# Reshaping a minibinder for the UPF0235 protein UWK_01622

The surface our binder covers is a stretch of β-sheet and neighbouring loops on UWK_01622, a UPF0235 protein from Thermodesulfobacteriota. It mixes leucines with small polar and charged side chains, and a 94-residue minibinder meets it mainly through its own strands 1, 6 and 7.

Target: MPYLSNTGDGCLLLRVYVQPRASRNSFAGLHDNAMRLTITAPPVDGKANAAVIQFLASFLNVKKKDLEIKHGLQSRNKSVLIKGLSAEYIRSKVEAVSA

Starting binder: DRRFRFRQRVVLAPDEIVDVDVDARVRGNRERVTATAIRNGETRTFTFDFDLRKPSGMKERTIRLRGRRYRLEVQSLKDKGRNKVATFVDRLPN

Folding the sequences together gives this model.
């Protein structure tokens, strides 16, 4: 899975490519080895970042506190730290939607 | 001084797998990451230095393994006072 990296301590880092001002929030497939997310929120005042975290929390069935954007706060290309999930679980969620 | 190691397996295609061995060492405010990319027995090793006074860092190298070009990306980040390293591999046009 090119969109996901171990961090060597049981956490994972997820690559995300964000398209703001979309018609709906969705997982829109893979983009250059990142999860492409469409987000309705505009890319202002942290609104897109908050929407990304809320979408991922729902998509992965985890609490927002278990997710944190670690890189790309001002970029469409973001890295999200994930606690408490396995790489296999994330892969299964991604593949289930892509089927 | 702290040291941690792990292997990241990147499956780009069923017959295209790149493993990255990561060896990170922290001394004071400096982090040195030695990353060894491996494909079909061929390896390339690089070191990346990060300044831990910054909240995160990202560095990359273009590499060639078995005739294919890749971008090796290394990210350094902090979480609750602990340093973490992540690696990604992207296929590049030849």
């Amino acid at each position: 899975m090119p969109y996901l990296s171990n961090t060597g301590d049981g956490c994972l880092l997820l690559r995300v490519y964000v398209q703001p001002r979309a018609s709906r929030n969705s997982f829109a497939g893979l983009h250059d080895n990142a999860m492409r997310l469409t987000i309705t929120a505009p890319p202002v005042d942290g609104k897109a970042n908050a929407a990304v975290i809320q979408f991922l929390a729902s998509f992965l069935n985890v609490k927002k506190k278990d997710l944190e954007i670690k890189h790309g706060l001002q970029s469409r290309n973001k890295s999200v730290l994930i606690k408490g999930l396995s790489a296999e679980y994330i892969r299964s969620k991604v593949e289930a939607v892509s089927a | 001084d702290r040291r941690f190691r792990f292997r990241q397996r990147v499956v780009l295609a069923p017959d295209e797998i790149v493993d990255v061995d990561v060896d990170a060492r922290v001394r004071g405010n400096r982090e040195r990451v030695t990353a060894t990319a491996i494909r079909n027995g061929e390896t390339r090793t690089f070191t990346f230095d990060f300044d831990l006074r910054k909240p995160s860092g990202m560095k990359e190298r273009t590499i060639r393994l078995r005739g294919r070009r890749y971008r090796l990306e290394v990210q350094s980040l902090k979480d609750k006072g602990r340093n973490k390293v992540a690696t990604f591999v992207d296929r590049l046009p030849n």

Each step makes one or more substitutions in the parent sequence, the best design up to that point. All structures, and all gains, losses or ties in binding, come from computation rather than measurement.

## Q75I and D79W

We begin on binder strand 6. Q75 lies against target L13 and hydrogen-bonds to S79, while D79 forms salt bridges with target K70 and K83. With both replaced, the design is predicted to bind far more weakly and has no reliable placement. Neither new side chain can reproduce those polar interactions, so either could be responsible.

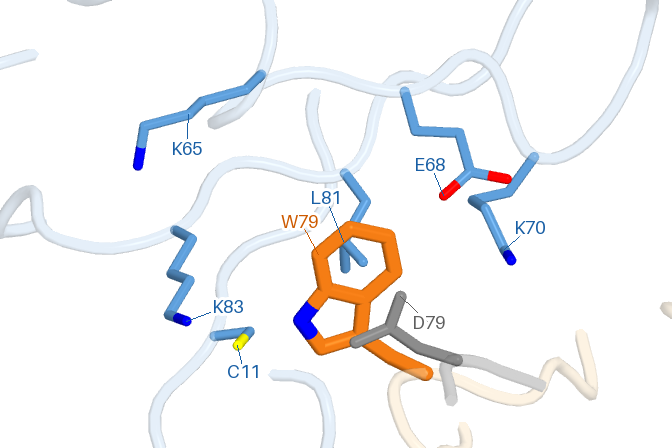
D79W near target E68, K70, L81 and K83, with the old side chain gray, the new one orange and target residues blue. In every panel, a dashed line is a polar contact in that particular model; some don't hold up in repeat predictions, and the text doesn't count them.

## R91D

On binder strand 7, R91 has no consistent contact with the target. Reversing its charge gives a better predicted binder, which becomes the parent sequence. D91 only grazes target N33, so the contacts do not explain the gain.

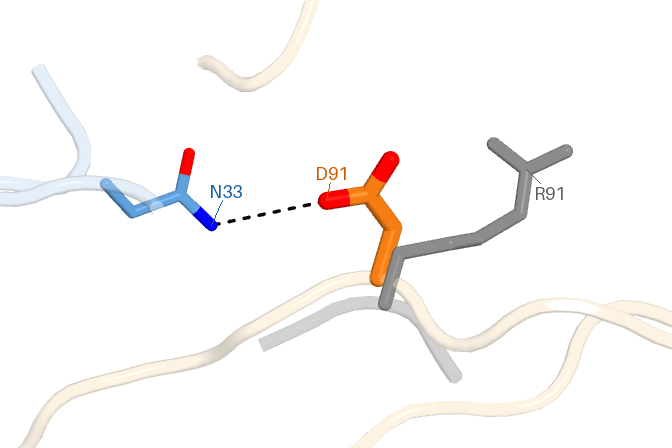
R91D beside target N33.

## D79T

Binder D79 sits against target K70 and L81, bridging to K70 and K83 despite the nearby acidic E68. Threonine here makes a much poorer predicted binder. No dependable arrangement emerges, plausibly because a neutral hydroxyl cannot replace a carboxylate between lysines.

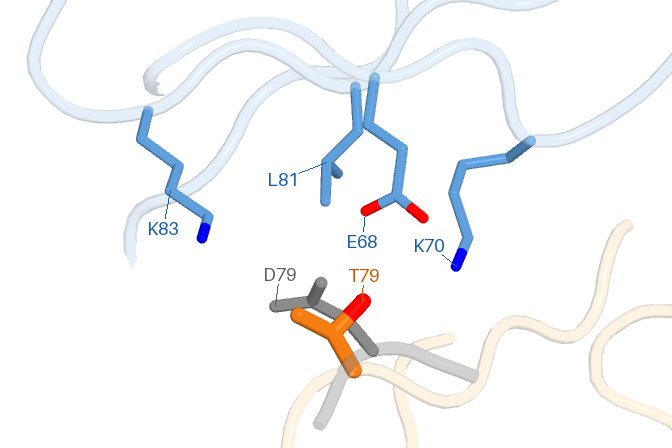
D79T among target E68, K70, L81 and K83.

## D79Q

Glutamine offers a longer, still polar side chain where binder D79 meets those target lysines. Predicted binding falls sharply, and the binder's position becomes uncertain. The ability to hydrogen-bond is apparently not enough.

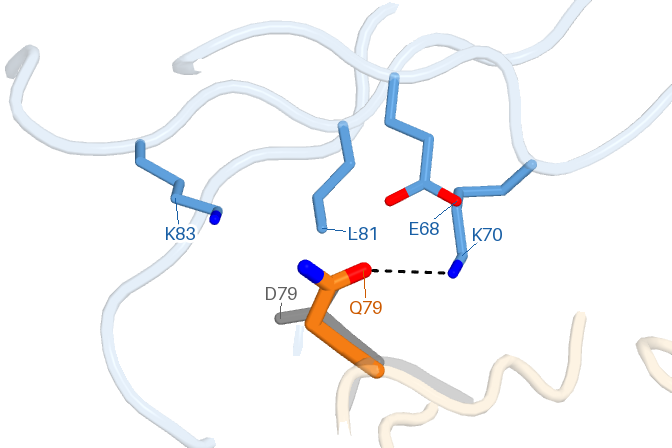
D79Q with target E68, K70, L81 and K83.

## D79N and F88K

Asparagine keeps the shape of the lysine-bridging D79, while lysine replaces binder F88, whose ring on strand 7 covers target Y3, L4, S5, L13 and R15. This variant is predicted to bind far more weakly and cannot be placed with confidence. Lost salt bridges, lost ring packing or a positive charge beside R15 could each contribute.

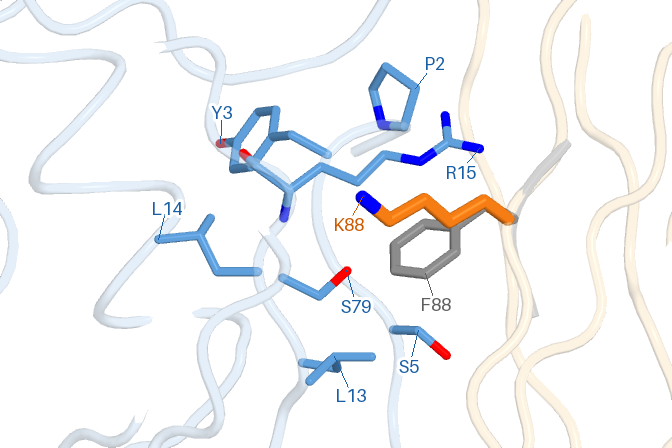
F88K, laid onto the parent's pose, near target Y3, S5, L13 and R15.

## L12Y and F88Y

Binder L12, on strand 1, just brushes target P2 and N33; F88 rests on the patch around target L13 and R15. Tyrosines at both positions yield a far poorer predicted binder, with no trustworthy pose. The patch may lack room for a hydroxyl, but L12Y could equally be the cause.

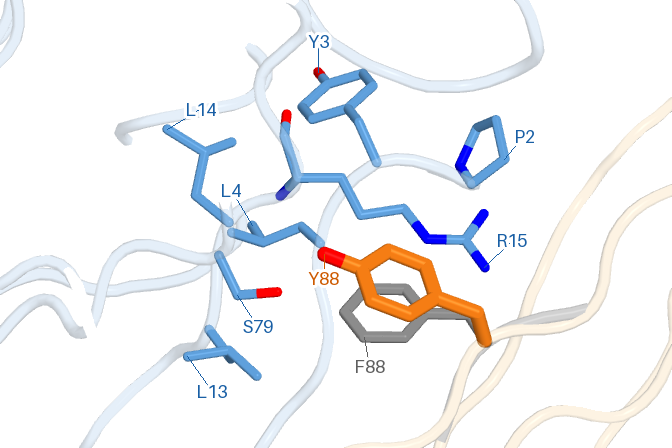
F88Y, superimposed on the parent's pose, with target Y3, L4, L13 and R15.

## F4Y and K84Q

Binder F4, on strand 1, skims target T7. K84, on strand 7, contacts target T7 and L81 and forms a salt bridge with D9. The substituted design is predicted to bind more weakly. Y4 remains peripheral, Q84 hydrogen-bonds to T7, and binder Q75 gains a hydrogen bond to target H71. These additions may not repay the lost salt bridge and L81 contact, though the substitutions' effects cannot be separated.

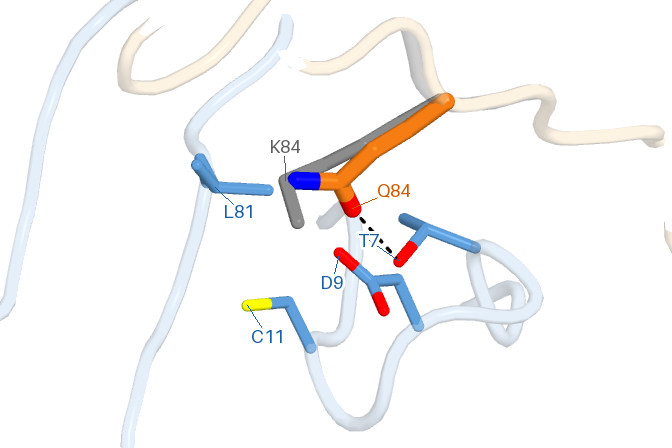
K84Q beside target T7, D9 and L81.

## L12R and A86L

Binder L12 makes only glancing contact with target P2 and N33, whereas A86, on strand 7, sits directly against target L13. The result is a much poorer predicted binder whose placement is unresolved. Leucine may be too bulky at 86, although the arginine cannot be ruled out.

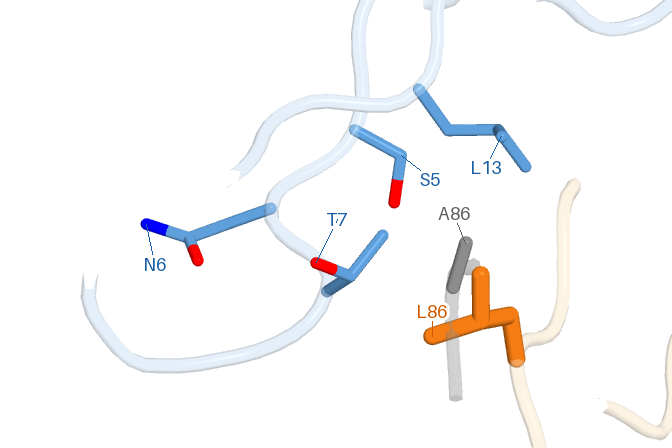
A86L near target S5, T7 and L13.

## Q8M

On binder strand 1, Q8 hydrogen-bonds to the target backbone at L4 and N6, and also to the S5 and N6 side chains. The methionine variant is predicted to bind much more weakly. M8 still touches S5 but makes none of those bonds, suggesting that the amide matters more than the space it fills.

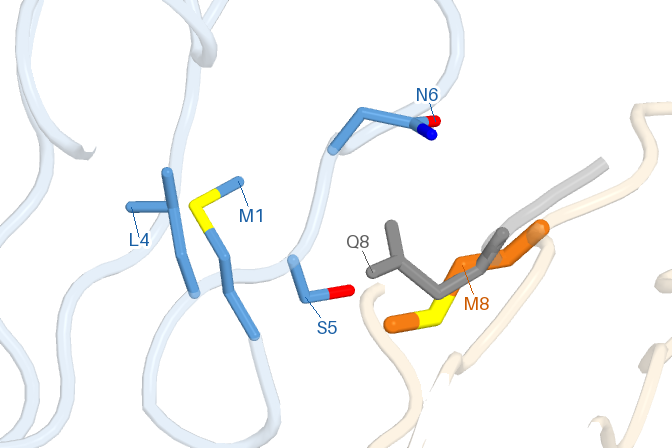
Q8M alongside target L4, S5 and N6.

## D79M

Besides pairing with lysines, binder D79 touches the hydrophobic target L81. Methionine in its place greatly weakens predicted binding and leaves no credible pose. A flexible nonpolar chain seems a poor exchange for the charge.

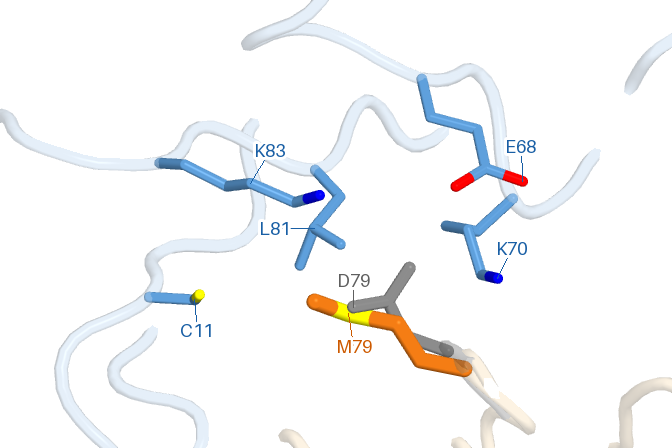
D79M facing target E68, K70, L81 and K83.

## D79V

Valine puts a compact, branched group where binder D79 meets target K70, L81 and K83. It makes a far poorer predicted binder. V79 keeps the L81 contact but loses the salt bridges, the likely cause. On strand 1, binder Q8 also loses hydrogen bonds to target L4 and N6, and F6 parts from N6.

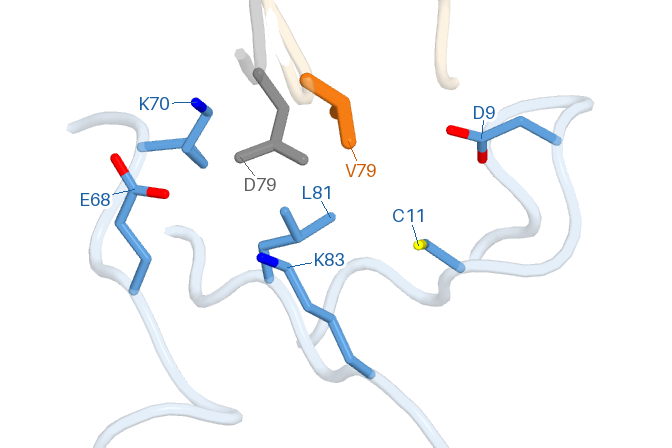
D79V amid target K70, L81 and K83.

## L77F

Binder L77, on strand 6, leans on target L13 and K70. With phenylalanine the design is predicted to bind more tightly, and L77F joins R91D in the parent sequence. The ring keeps those neighbours and reaches target T7 and L81, probably filling this partly hydrophobic surface more completely. Meanwhile, binder S56 gains a hydrogen bond to target H71, and binder K84 leaves L81.

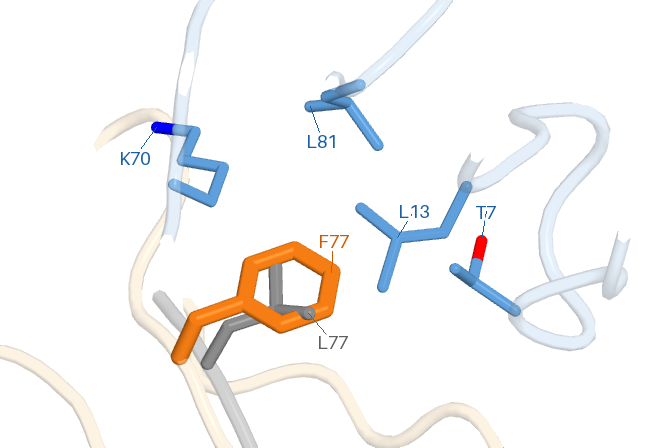
L77F against target T7, L13, K70 and L81.

## S56E and K84D

S56, in a binder loop, now hydrogen-bonds to target H71, and binder K84 touches target T7 and pairs with D9. Making both acidic produces a better predicted binder, so both substitutions carry forward.

E56 scarcely reaches H71. D84, despite its like-charged neighbour D9, hydrogen-bonds to T7 and to the target backbone at G8 and D9. Binder R2 now pairs with D9, F4 meets G8, and the backbone of binder S76 bonds to H71, although F6 and Q8 give up some contacts. Aspartate's fit to the target loop is a plausible explanation, but neither substitution is tested alone.

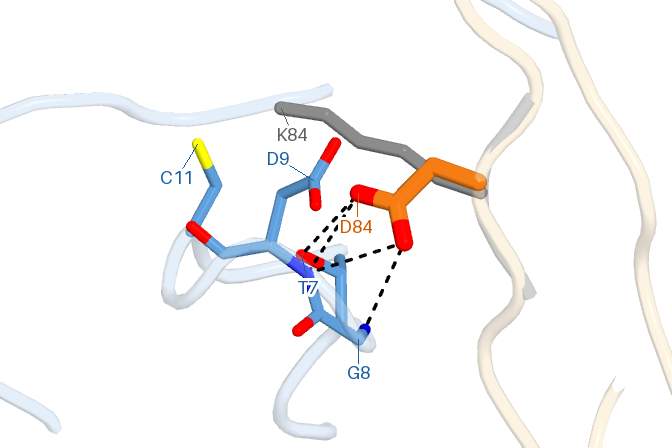
K84D at target T7, G8 and D9.

## D79R

This step reverses the charge of binder D79, still paired with target K70 and K83. Binding is predicted to be far weaker. R79 rests against target C11 and L81 but lies close to K83, so attraction has probably turned into repulsion.

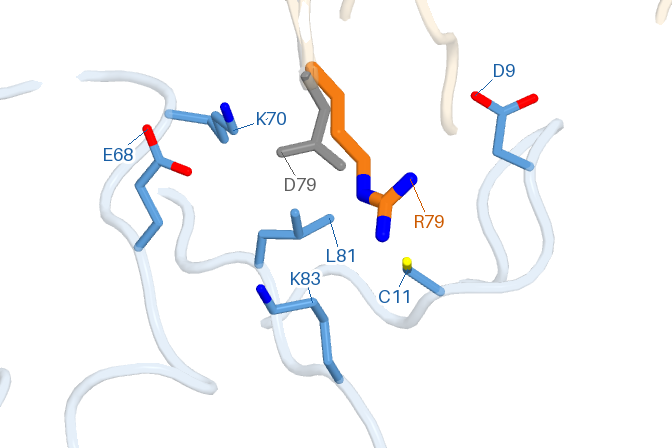
D79R near target C11, K70, L81 and K83.

## E56Q and K78Y

Binder E56 lightly touches target H71, while K78, on strand 6, hydrogen-bonds through its backbone to target K70. Together the substitutions give a poorer predicted binder. Binder Q56, G57 and Q75 all gain hydrogen bonds to H71, yet Y78 holds no lasting contact. Losing the bond to K70 may outweigh those gains, though either substitution could be at fault.

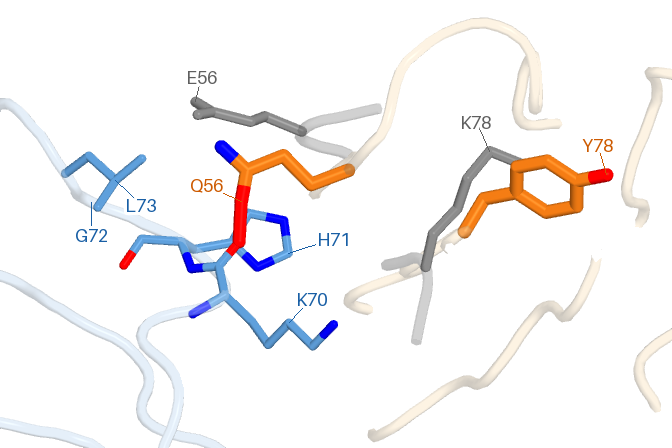
E56Q and K78Y around target K70 and H71.

## Q75L and D84K

Binder Q75 touches target L13 and H71 and bonds to S79; D84, which here returns to lysine, bonds to target T7, G8 and D9. The variant is predicted to bind far more weakly. L75 keeps the packing without the S79 bond. K84 recovers its salt bridge with D9 but loses the hydrogen bonds, and the recent R2, F4 and S76 contacts vanish as those of F6 and Q8 return. Lost hydrogen bonding at either site could explain the drop.

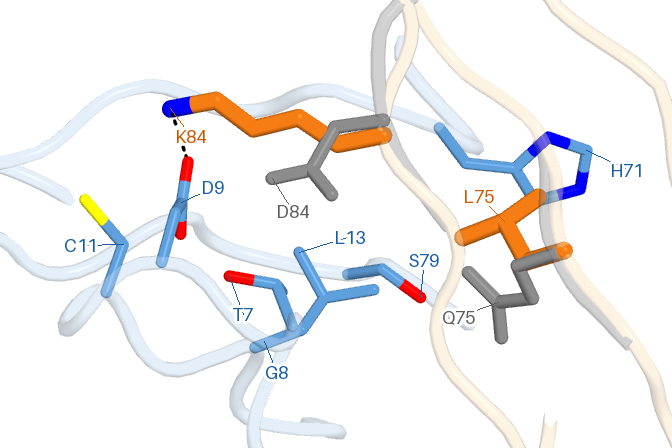
Q75L and D84K with target T7, G8, D9, L13, H71 and S79.

## F88L

Binder F88 spans target L4, S5, L13 and R15, and leucine offers a smaller hydrophobic group. This is a much poorer predicted binder, with no convincing placement. Since nothing else changes, the broad, nonpolar ring itself appears important, consistent with the lysine and tyrosine variants.

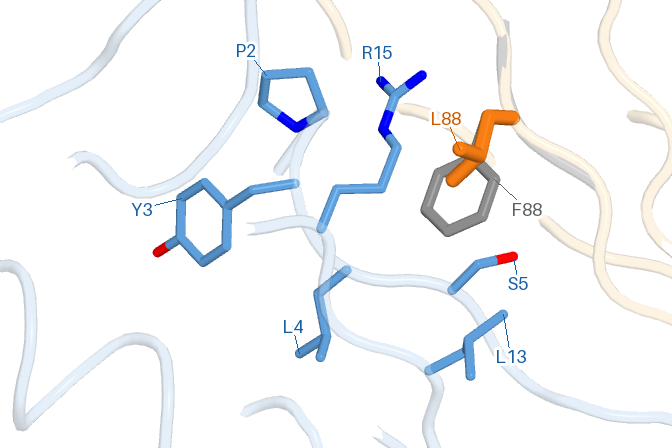
F88L, overlaid on the parent's pose, near target L4, S5, L13 and R15.

## F6I

Binder F6, on strand 1, lies over target T7 and G8. With isoleucine, predicted binding is about the same, and the parent sequence keeps F6. I6 retains those contacts and adds target N6. Binder V10 gains contact with target P2, while binder V85 loses its backbone bond to G8. An aromatic ring seems dispensable here.

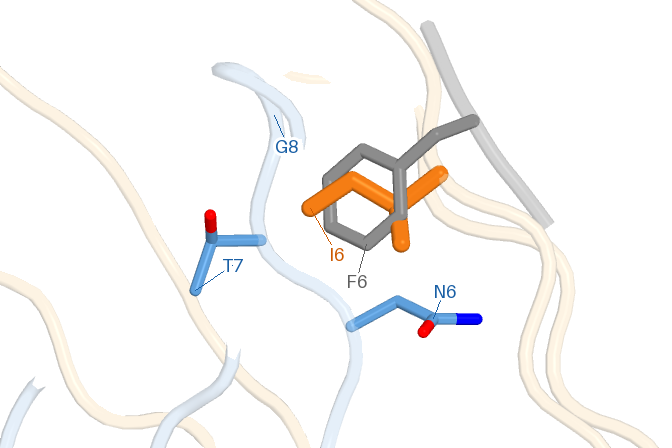
F6I beside target N6, T7 and G8.

## The design with S56E, L77F, K84D and R91D

The best design overall carries these four substitutions. It is predicted to bind far more tightly than the starting binder, with a confidently modelled interface.

Final binder: DRRFRFRQRVVLAPDEIVDVDVDARVRGNRERVTATAIRNGETRTFTFDFDLRKPEGMKERTIRLRGRRYRLEVQSFKDKGRNDVATFVDDLPN

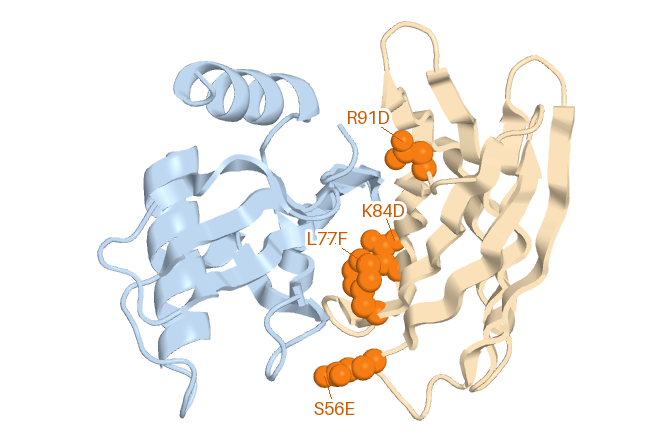
The whole complex, target pale blue and binder pale orange, with the side chains of S56E, L77F, K84D and R91D as orange spheres.

So what does this target want? The predictions most clearly favor three binder side chains: aspartate at 79 between target K70 and K83, phenylalanine at 88 over target L13 and R15, and glutamine at 8 to hydrogen-bond along target S5 and N6. They also prefer phenylalanine to leucine at 77, across target L13 and L81, and aspartate to arginine at 91, for reasons that remain unclear.

Paired substitutions suggest, more tentatively, aspartate at 84 against the target's G8–D9 loop together with glutamate at 56, glutamine at 75 for target S79, and a small residue at 86. Binder E73 and D90 form salt bridges with target R15 but are untested, while position 6 accepts phenylalanine or isoleucine.

The predictions argue against neutralizing or reversing the charge at 79, shrinking the ring at 88, or trading the amide at 8 for a nonpolar chain.